The starting design was an antibody Fv against a VRR-NUC domain-containing protein from Bacillota. It sat across a mostly helical surface and an adjoining loop, with both chains in contact.

Target (possibly one domain of the protein): MGKEKVFENKVKSFLKMNDAYFFKYWGGGNFTKAGVPDIIACIKGRFMGIEIKGPNGKPTELQIHNLKKIDDAGGYGILLYPKDFKIFMNLIHSITTPYRYGHSEDDIFYQGMEEEMYKVLKGVWFHDG

Starting Fv: VH: EVQLVESGGGLVQPGGSLRLSCAASGFTISDYVTHWVRQAPGKGLEWVARILPKKGATRYADSVKGRFTISADTSKNTAYLQMNSLRAEDTAVYYCSRPKLYFPRWIGVWGQGTLVTVSS VL: DIQMTQSPSSLSASVGDRVTITCRASQDVYHRLAWYQQKPGKAPKLLIYSAYIDESGVPSRFSGSRSGTDFTLTISSLQPEDFATYYCQQSYSSSWTFGQGTKVEIK

This is the structural model for those sequences.
């Protein structure tokens, strides 16, 4: 089993543990959309497309395009390498923690935490210039 | 190298005051939350206070509210804990600490601690 | 405040033993729980954060788990250098709280 597939299985196991609804997207039919992320997930009402890569994998331009479109639509377009798995896990744990009354004063200490983690997970397609 | 160094501990009488300092090096203190955590001799850890200097935000444990004030001087890259109306139960080693990069809920860097003893 | 109750308060075990330390939160803290190791005369050291995630450089024999409000730190094969006191800590509420600690002694 290749390094990318081993990592993908690890990601799926983690998503299952956190009560995500997800499925593996199987492209390649005449009527399927090309370049869709490997995993499509919904967790706490958040749409998430996750492109899984092995340590040295590179995304195609079409994969990058689809991740950007997910991000533009208000979802999470994630390019996920093994080196960033701990950041990904912490983002999911943050998302699955209820966010309600009594946290407004505390939000100032954590403001941008999810955005900072997500910025890392946008990976190579998140260019500042 | 990232370091936090506490100073200012010592012996003080009940009702007295003391100011602890937490000098940061290897990073800019205004970019991180700074926490104070204390440990009474032979006892467990107790979170005391936190500050985010960039926003001027502070939070205190109920046990110290109204008596302790956390502050920072970004020009000196130093956080402070002003402790007033000290009580015997405030006797502890005081650690300053900083979170992990990207993970502000988890303490990743600790100072060596400074001992505060409150007794007559 | 959210109370964090650790058990046991202390334990003695032999090198190679599987050691389990539990931490019970008085209300749900989700995954906002960390485990720290503290050796005598030293500052605490982060072992596990976000209930499950091991800190860099932490030996693989340390693992964390969660079942509702019950959290477990497991040392799969105790080593002589694991003599220490272990603390859980919640960061869910505004006032962070630690468990009272579990002292692990090596026989």
């Amino acid at each position: 089993m290749g390094k990318e597939k081993v990592f993908e299985n690890k990601v799926k196991s983690f998503l299952k543990m956190n009560d995500a609804y997800f499925f593996k997207y199987w492209g390649g039919g005449n009527f399927t959309k090309a370049g869709v992320p490997d995993i499509i997930a919904c967790i706490k009402g958040r749409f998430m497309g996750i492109e899984i890569k092995g340590p040295n994998g590179k995304p195609t331009e079409l994969q990058i395009h689809n991740l950007k479109k997910i991000d533009d639509a208000g979802g999470y377009g994630i390019l996920l390498y093994p080196k960033d798995f701990k950041i990904f896990m912490n983002l999911i744990h943050s998302i699955t923690t209820p966010y309600r009354y009594g946290h407004s004063e505390d939000d100032i200490f954590y403001q941008g935490m999810e955005e900072e983690m997500y910025k890392v997970l946008k990976g190579v397609w998140f260019h500042d210039g | 190298e990232v370091q936090l160094v506490e100073s200012g501990g010592g012996l003080v009488q009940p009702g007295g005051s003391l100011r602890l300092s937490c000098a940061a090096s290897g990073f800019t203190i205004s970019d991180y939350v700074t926490h104070w955590v204390r440990q009474a001799p032979g006892k467990g850890l107790e979170w005391v206070a936190r500050i985010l200097p960039k926003k001027g935000a502070t939070r205190y444990a109920d046990s110290v509210k109204g008596r302790f004030t956390i502050s920072a001087d970004t020009s000196k890259n130093t956080a402070y804990l002003q402790m007033n109306s000290l009580r015997a139960e405030d006797t502890a080693v005081y650690y300053c600490s900083r979170p992990k990069l990207y993970f502000p809920r988890w303490i990743g860097v600790w100072g060596q601690g400074t001992l505060v003893t409150v007794s007559s | 405040d959210i109370q964090m109750t650790q058990s046991p308060s202390s334990l003695s075990a032999s090198v190679g033993d599987r050691v389990t330390i539990t931490c019970r939160a008085s209300q749900d803290v989700y995954h906002r729980l960390a485990w720290y190791q503290q050796k005598p005369g030293k500052a605490p050291k982060l072992l596990i954060y976000s209930a499950y995630i091991d800190e860099s450089g932490v030996p693989s024999r340390f693992s964390g788990s969660r079942s509702g409000t019950d959290f477990t730190l497991t040392i799969s094969s105790l080593q002589p250098e694991d003599f220490a006191t272990y603390y859980c800590q919640q960061s869910y509420s505004s006032s962070w709280t630690f468990g009272q600690g579990t002292k692990v002694e090596i026989k």

All structures and binding effects here are model predictions, and experiments might show something different. Numbering is sequential along each chain, and binder residues are marked heavy or light.

Heavy Val33, Arg50, Leu52, Ala57 and Arg59 surrounded target Phe109, with heavy Arg50 also forming a salt bridge to target Asp106. CDR-H3 covered a hydrophobic patch including target Ile87, Tyr110, Met113 and Met117. Light CDR-L2 followed the helix carrying target Lys86, Asn90 and His93, while CDR-L1 rested on the loop at target Thr97 and Pro98.

The first mutant was light Y49W+S50A+Y52W. Light Tyr49, a framework residue, had grazed target Lys86, light Ser50 had hydrogen-bonded to target Asn90 and His93, and light Tyr52 had lain against target Met17 and His93. The combination was computed to be unfavorable, with no reliable binding pose. Alanine lacks the serine hydroxyl, and two tryptophans may have crowded the helix, but their effects could not be separated.

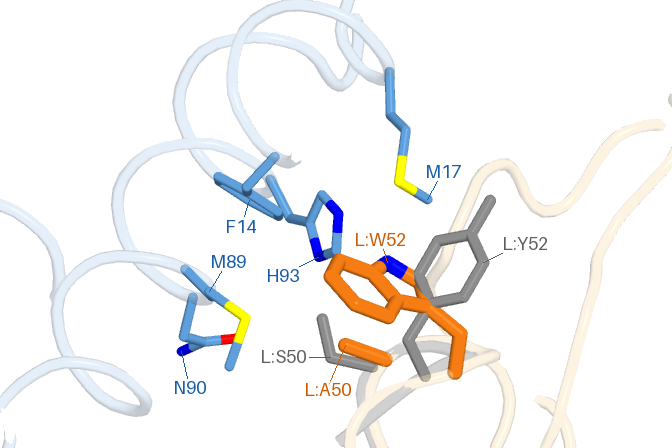
Light Y52W and S50A near target Met17, Asn90 and His93, with old side chains in gray, new ones in orange and target residues in blue. Here and below, any dashes link polar atoms that lie close in one sampled model; a bond that most other predictions lack is treated as absent in the text.

Light S56D+S93N changed two peripheral serines, which had brushed target Lys86 and Asp106, respectively. This was computed to be about neutral, so the starting design remained the current lead. Light Asp56 made a salt bridge to target Lys86, while light Asn93 stayed marginal. An exposed ion pair often gains little over contact with water, which may explain the lack of benefit.

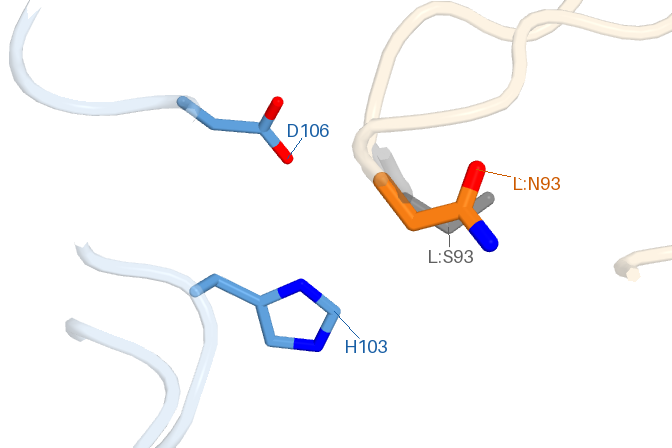
Light S93N beside target His103 and Asp106.

Next came heavy Y102H with light Y30L+R32G. Heavy Tyr102 had contacted target Glu116 and Val120, light Tyr30 had covered target Thr97 and Pro98, and light Arg32 had also met that threonine. The result was computed to be strongly unfavorable, and the Fv could not be placed with confidence. Shrinking three contacting side chains probably removed support on both sides of the site.

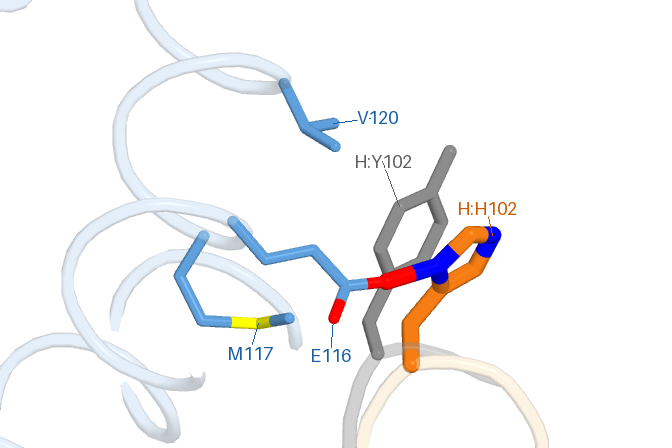
Heavy Y102H with target Glu116, Met117 and Val120.

Heavy K55R with light Y30G replaced a lysine lying against target Ile108 and the tyrosine over the target loop. The pair was computed to be unfavorable and gave no dependable pose. Arginine preserves the charge, whereas glycine removes the whole ring and loosens the backbone, making the light edit the likelier, though unproven, cause.

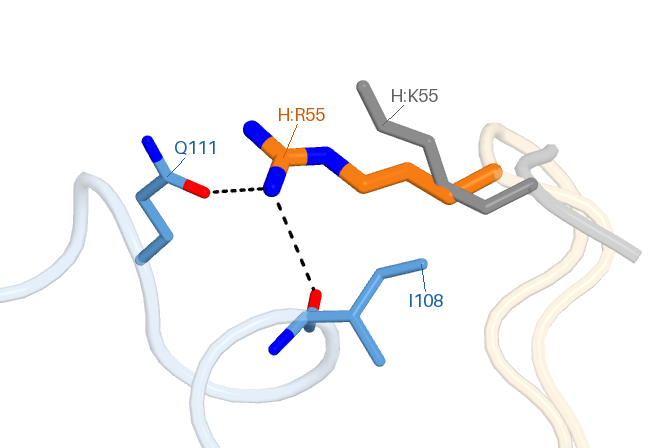
Heavy K55R near target Ile108 and Gln111.

In heavy L52V with light S56A+S93A, the leucine had been part of the cluster around target Phe109, while the serines had only skimmed target Lys86 and Asp106. These edits were computed to be strongly unfavorable. No trustworthy pose emerged, but the shorter, beta-branched valine may have failed to reach the target ring.

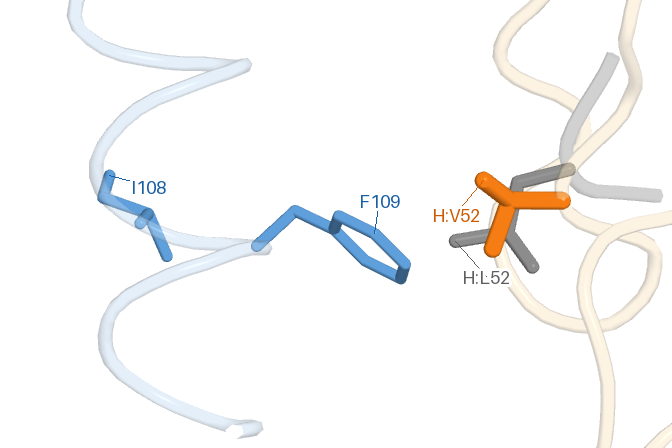
Heavy L52V next to target Ile108 and Phe109.

Light Y30P+S91E altered the tyrosine on target Thr97 and Pro98 and a CDR-L3 serine at the edge of target Tyr110. It was computed to be strongly unfavorable, leaving the binding mode unresolved. Proline could have distorted CDR-L1, and glutamate could have put an unpaired charge beside an aromatic surface.

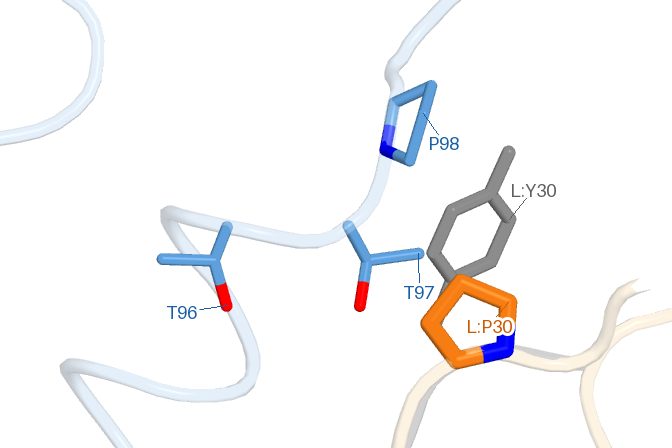
Light Y30P near target Thr96, Thr97 and Pro98, with the mutant laid onto the earlier design's pose.

Heavy A57L with light H31Y enlarged an alanine touching target Ile108 and Phe109 and a histidine touching target His93. This mutant was computed to be favorable and became the current lead. Heavy Leu57 lay against target Phe109, and light Tyr31 kept the contact with target His93. Heavy Phe103 traded target Met117 for Lys86, heavy Lys55 left target Ile108, and light Ser50 lost its hydrogen bonding to target His93. Fuller coverage of the two target rings plausibly outweighed the losses, although neither edit was tested alone.

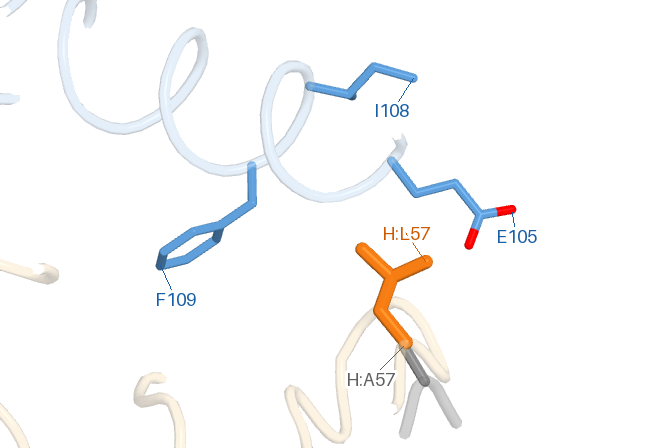
Heavy A57L with target Glu105, Ile108 and Phe109.

On that background came heavy Y102F+P104H with light S50R. Heavy Tyr102 now contacted target Ile87, Glu116, Met117 and Val120 and had a backbone hydrogen bond with target Asn90. Heavy Pro104 sat on target Tyr110 and Met113, and light Ser50 lay just within reach of target Asn90 and His93. The set was computed to be strongly unfavorable, without a credible pose. The missing hydroxyl, a polar histidine on a hydrophobic patch or a bulky arginine against the helix could each have contributed.

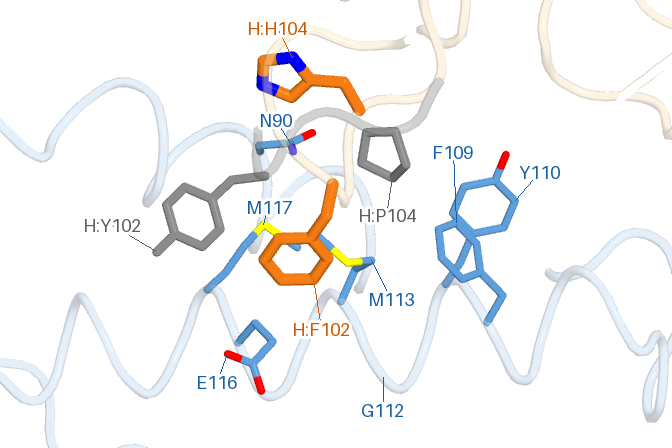
Heavy Y102F and P104H near target Asn90, Tyr110, Met113 and Met117, with the mutant laid onto the earlier design's pose.

Light Y30M+Y49W exchanged the tyrosine covering target Thr97 and Pro98 and the framework tyrosine near target Lys86. The exchange was computed to be strongly unfavorable, and its contacts could not be assigned. Flexible methionine may be a poor substitute for a flat ring against proline, or the tryptophan may not have fitted.

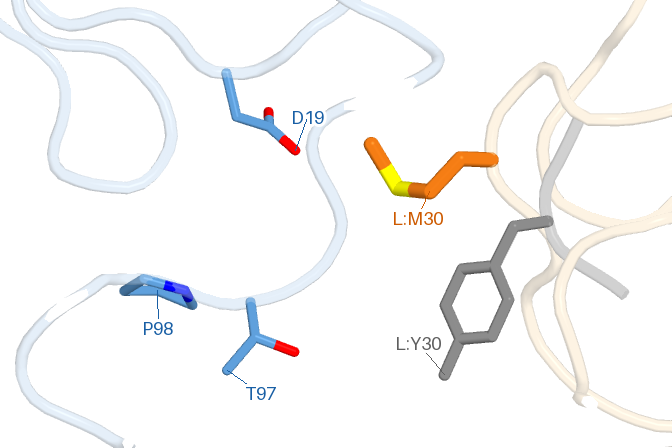
Light Y30M with target Asp19, Thr97 and Pro98.

Heavy F103L with light Y92R replaced a phenylalanine contacting target Lys86, Ile87 and Asn90 and a tyrosine contacting target Thr97 and Arg100. This was computed to be strongly unfavorable, with no settled pose. Placing arginine beside target Arg100 may have caused repulsion. The result did not establish that heavy position 103 needed a ring.

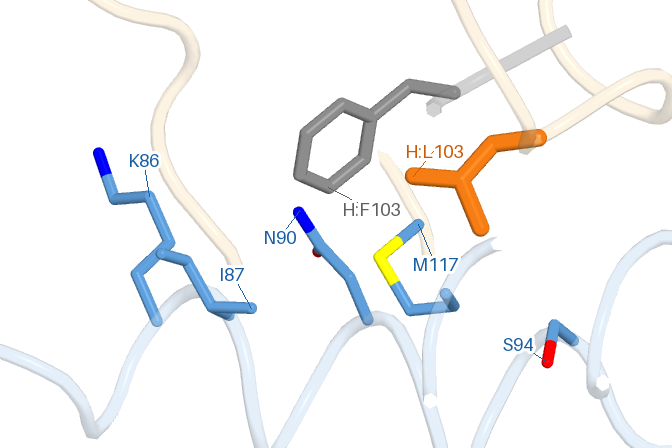
Heavy F103L among target Lys86, Ile87, Asn90 and Met117.

Heavy R105K with light Y30H changed the arginine lying on target Tyr110 and the tyrosine on target Thr97 and Pro98. Although chemically conservative, the pair was computed to be strongly unfavorable. Both new residues kept their partners, while light Tyr92 and Ser93 lost contact with target Arg100. Those modest changes did not readily explain so large a drop.

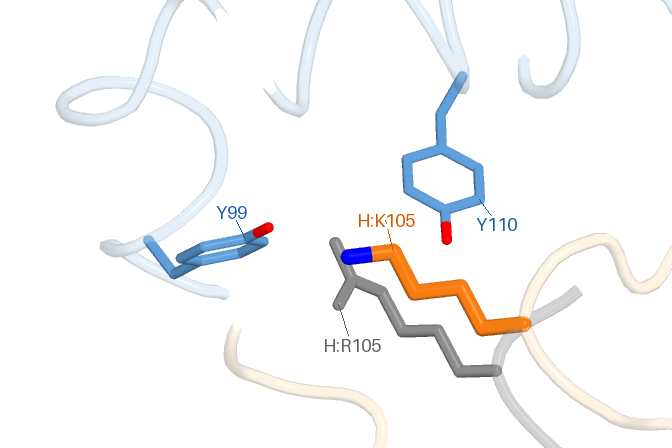
Heavy R105K beside target Tyr99 and Tyr110.

Heavy L57A with light S50Y+S93R reverted the leucine on target Phe109 and enlarged two serines, one skimming target Asn90 and His93 and the other against target Arg100. The mutant was computed to be strongly unfavorable and could not be positioned reliably. Lost hydrophobic contact, crowding at the helix and another positive charge near target Arg100 were all possible reasons.

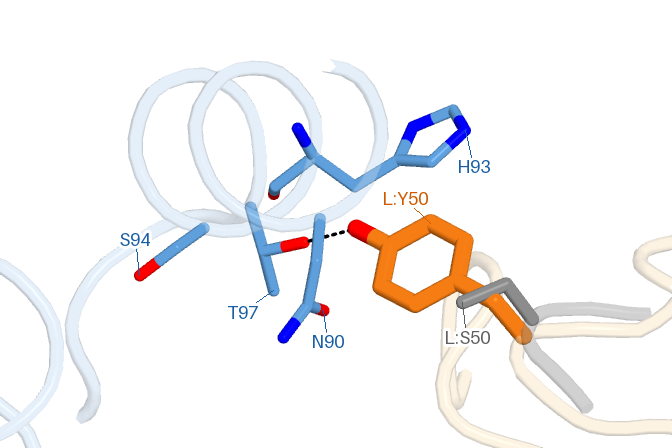
Light S50Y near target Asn90, His93, Ser94 and Thr97.

Heavy Y102M+P104F+R105Y rewrote much of CDR-H3. The tyrosine had reached target Ile87, Asn90, Glu116, Met117 and Val120, the proline target Tyr110 and Met113, and the arginine target Tyr110. Together the edits were computed to be favorable, and all three entered the current lead.

The pose shifted. Heavy Phe104 settled on target Met117 and heavy Tyr105 on target Met113, while heavy Met102 only grazed target Glu116. Heavy Phe103 moved from target Lys86, Ile87 and Asn90 toward target Met113 and Glu116, and heavy Trp106 came against target Asn90. Aromatic rings pair well with methionine's polarizable sulfur, which may explain the gain, though removing proline could also have let the loop rearrange.

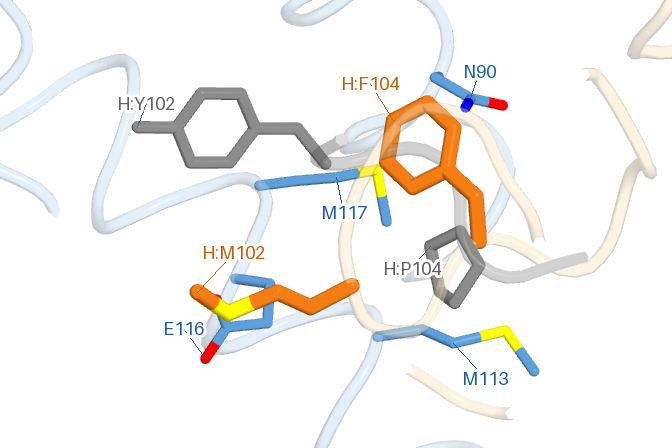
Heavy Y102M and P104F with target Asn90, Met113, Glu116 and Met117, with the old binder laid onto the new pose.

Light S50I+I53V changed a serine now hydrogen-bonded to target Asn90 and an isoleucine against target Lys86 and Met89. It was computed to be unfavorable. Light Ile50 touched target Met89, Asn90 and His93, and light Val53 kept the old partners. CDR-L3 even gained contacts with target Asp106 and Tyr110, though heavy Phe103 lost target Met113. Covering a polar asparagine while removing its hydrogen-bond partner may have cost more than the added contacts returned.

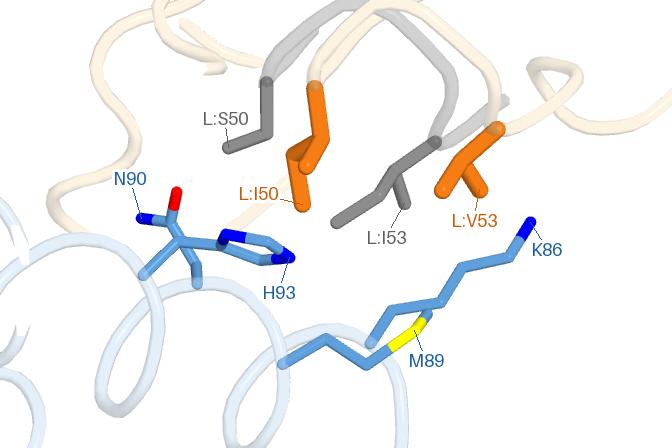
Light S50I and I53V along target Lys86, Met89, Asn90 and His93.

Heavy Y105I with light Y31E+Y49W replaced three tyrosines, which had rested on target Met113, His93 and Asn90, respectively. The trio was computed to be strongly unfavorable, with no convincing pose. Losing two recently acquired rings was a plausible cause. Light Y49W had also appeared only in unfavorable mutants, though always alongside other edits.

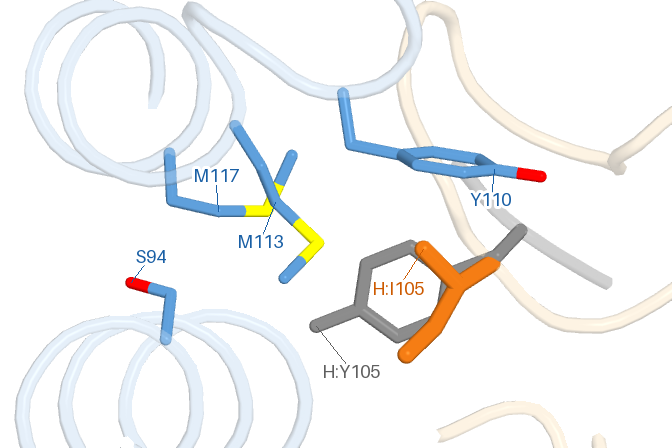
Heavy Y105I near target Tyr110, Met113 and Met117.

Heavy F104I with light Y31T put beta-branched residues in place of the rings on target Met117 and His93. This too was computed to be strongly unfavorable, and the pose was uncertain. The smaller side chains probably could not supply the same reach or flat surface.

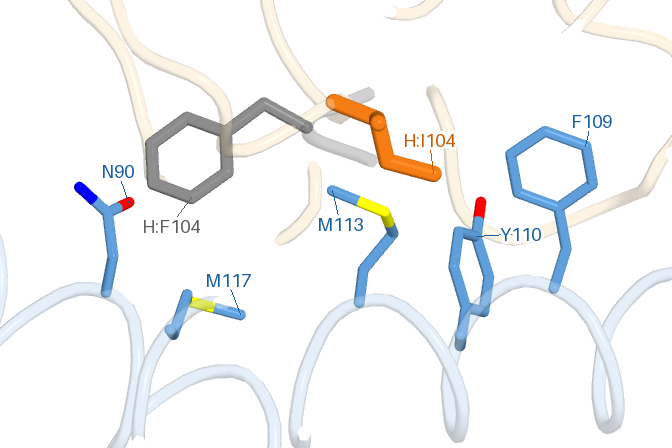
Heavy F104I with target Asn90, Tyr110, Met113 and Met117.

Heavy F103G with light S95P replaced a phenylalanine lying on target Gly112, Met113 and Glu116 and a CDR-L3 serine with no consistent target contact. The pair was computed to be favorable and became the current lead. Heavy Gly103 only skimmed the helix, and light Pro95 still had no stable partner. Elsewhere, heavy Val33 reached target Met113, heavy Lys55 met target Gly112 and heavy Lys54 formed a salt bridge with target Glu116, while heavy Trp106 lost its packing against target Asn90. Removing the ring may have let CDR-H1 and CDR-H2 approach, and proline may have stiffened CDR-L3, but the credit could not be divided.

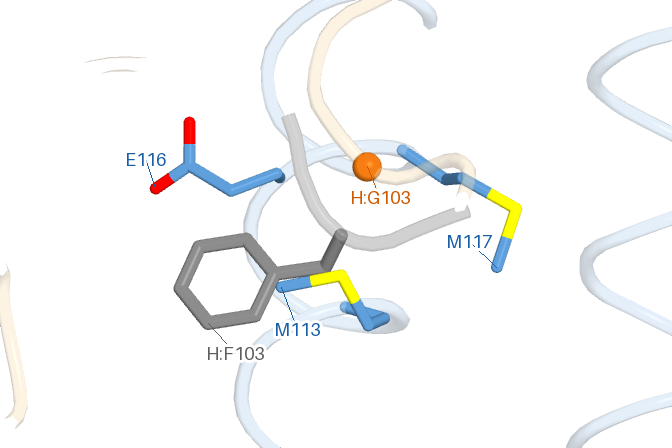
Heavy F103G near target Met113, Glu116 and Met117, with the old binder laid onto the new pose.

That mutant was the best overall, carrying heavy A57L+Y102M+F103G+P104F+R105Y and light H31Y+S95P. It was computed to be far more favorable than the start, with moderate confidence in its predicted interface.

Final Fv: VH: EVQLVESGGGLVQPGGSLRLSCAASGFTISDYVTHWVRQAPGKGLEWVARILPKKGLTRYADSVKGRFTISADTSKNTAYLQMNSLRAEDTAVYYCSRPKLMGFYWIGVWGQGTLVTVSS VL: DIQMTQSPSSLSASVGDRVTITCRASQDVYYRLAWYQQKPGKAPKLLIYSAYIDESGVPSRFSGSRSGTDFTLTISSLQPEDFATYYCQQSYSSPWTFGQGTKVEIK

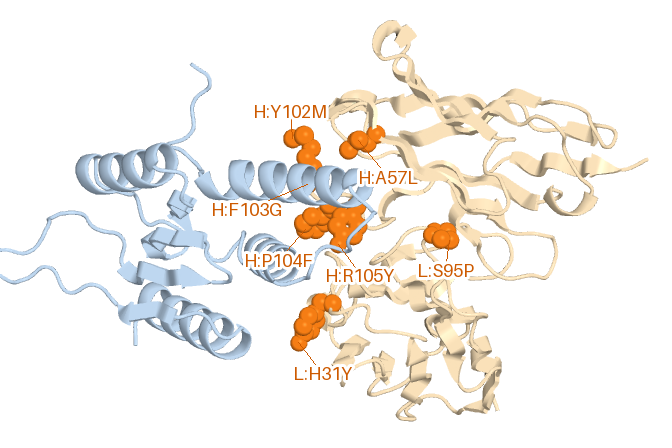
The final complex, with the target in pale blue, the binder in pale orange and side chains that differ from the start as orange spheres.

Taken together, the predictions favored hydrophobic and aromatic coverage of target Phe109, Tyr110, Met113 and Met117. Heavy Val33, Leu52 and Leu57 supplied aliphatic surface, while heavy Phe104, heavy Tyr105 and light Trp96 supplied rings, with glycine at heavy 103 apparently making room in the remodelled loop. Around that core they favored positive charges facing acidic residues: heavy Arg50 and Arg59 at target Asp106, heavy Lys54 at target Glu116 and heavy Lys55 at target Glu115.

On the light chain, they favored tyrosines at 30 and 92 against the target loop, tyrosines at 31 and 52 against target His93, and a small hydrogen-bonding serine at 50 for target Asn90. The things to avoid, all inferred from combined edits, were replacing light Tyr30, enlarging light Ser50, putting tryptophan at light 49, adding arginine near target Arg100, and trading the rings at heavy 104 and 105 for isoleucine.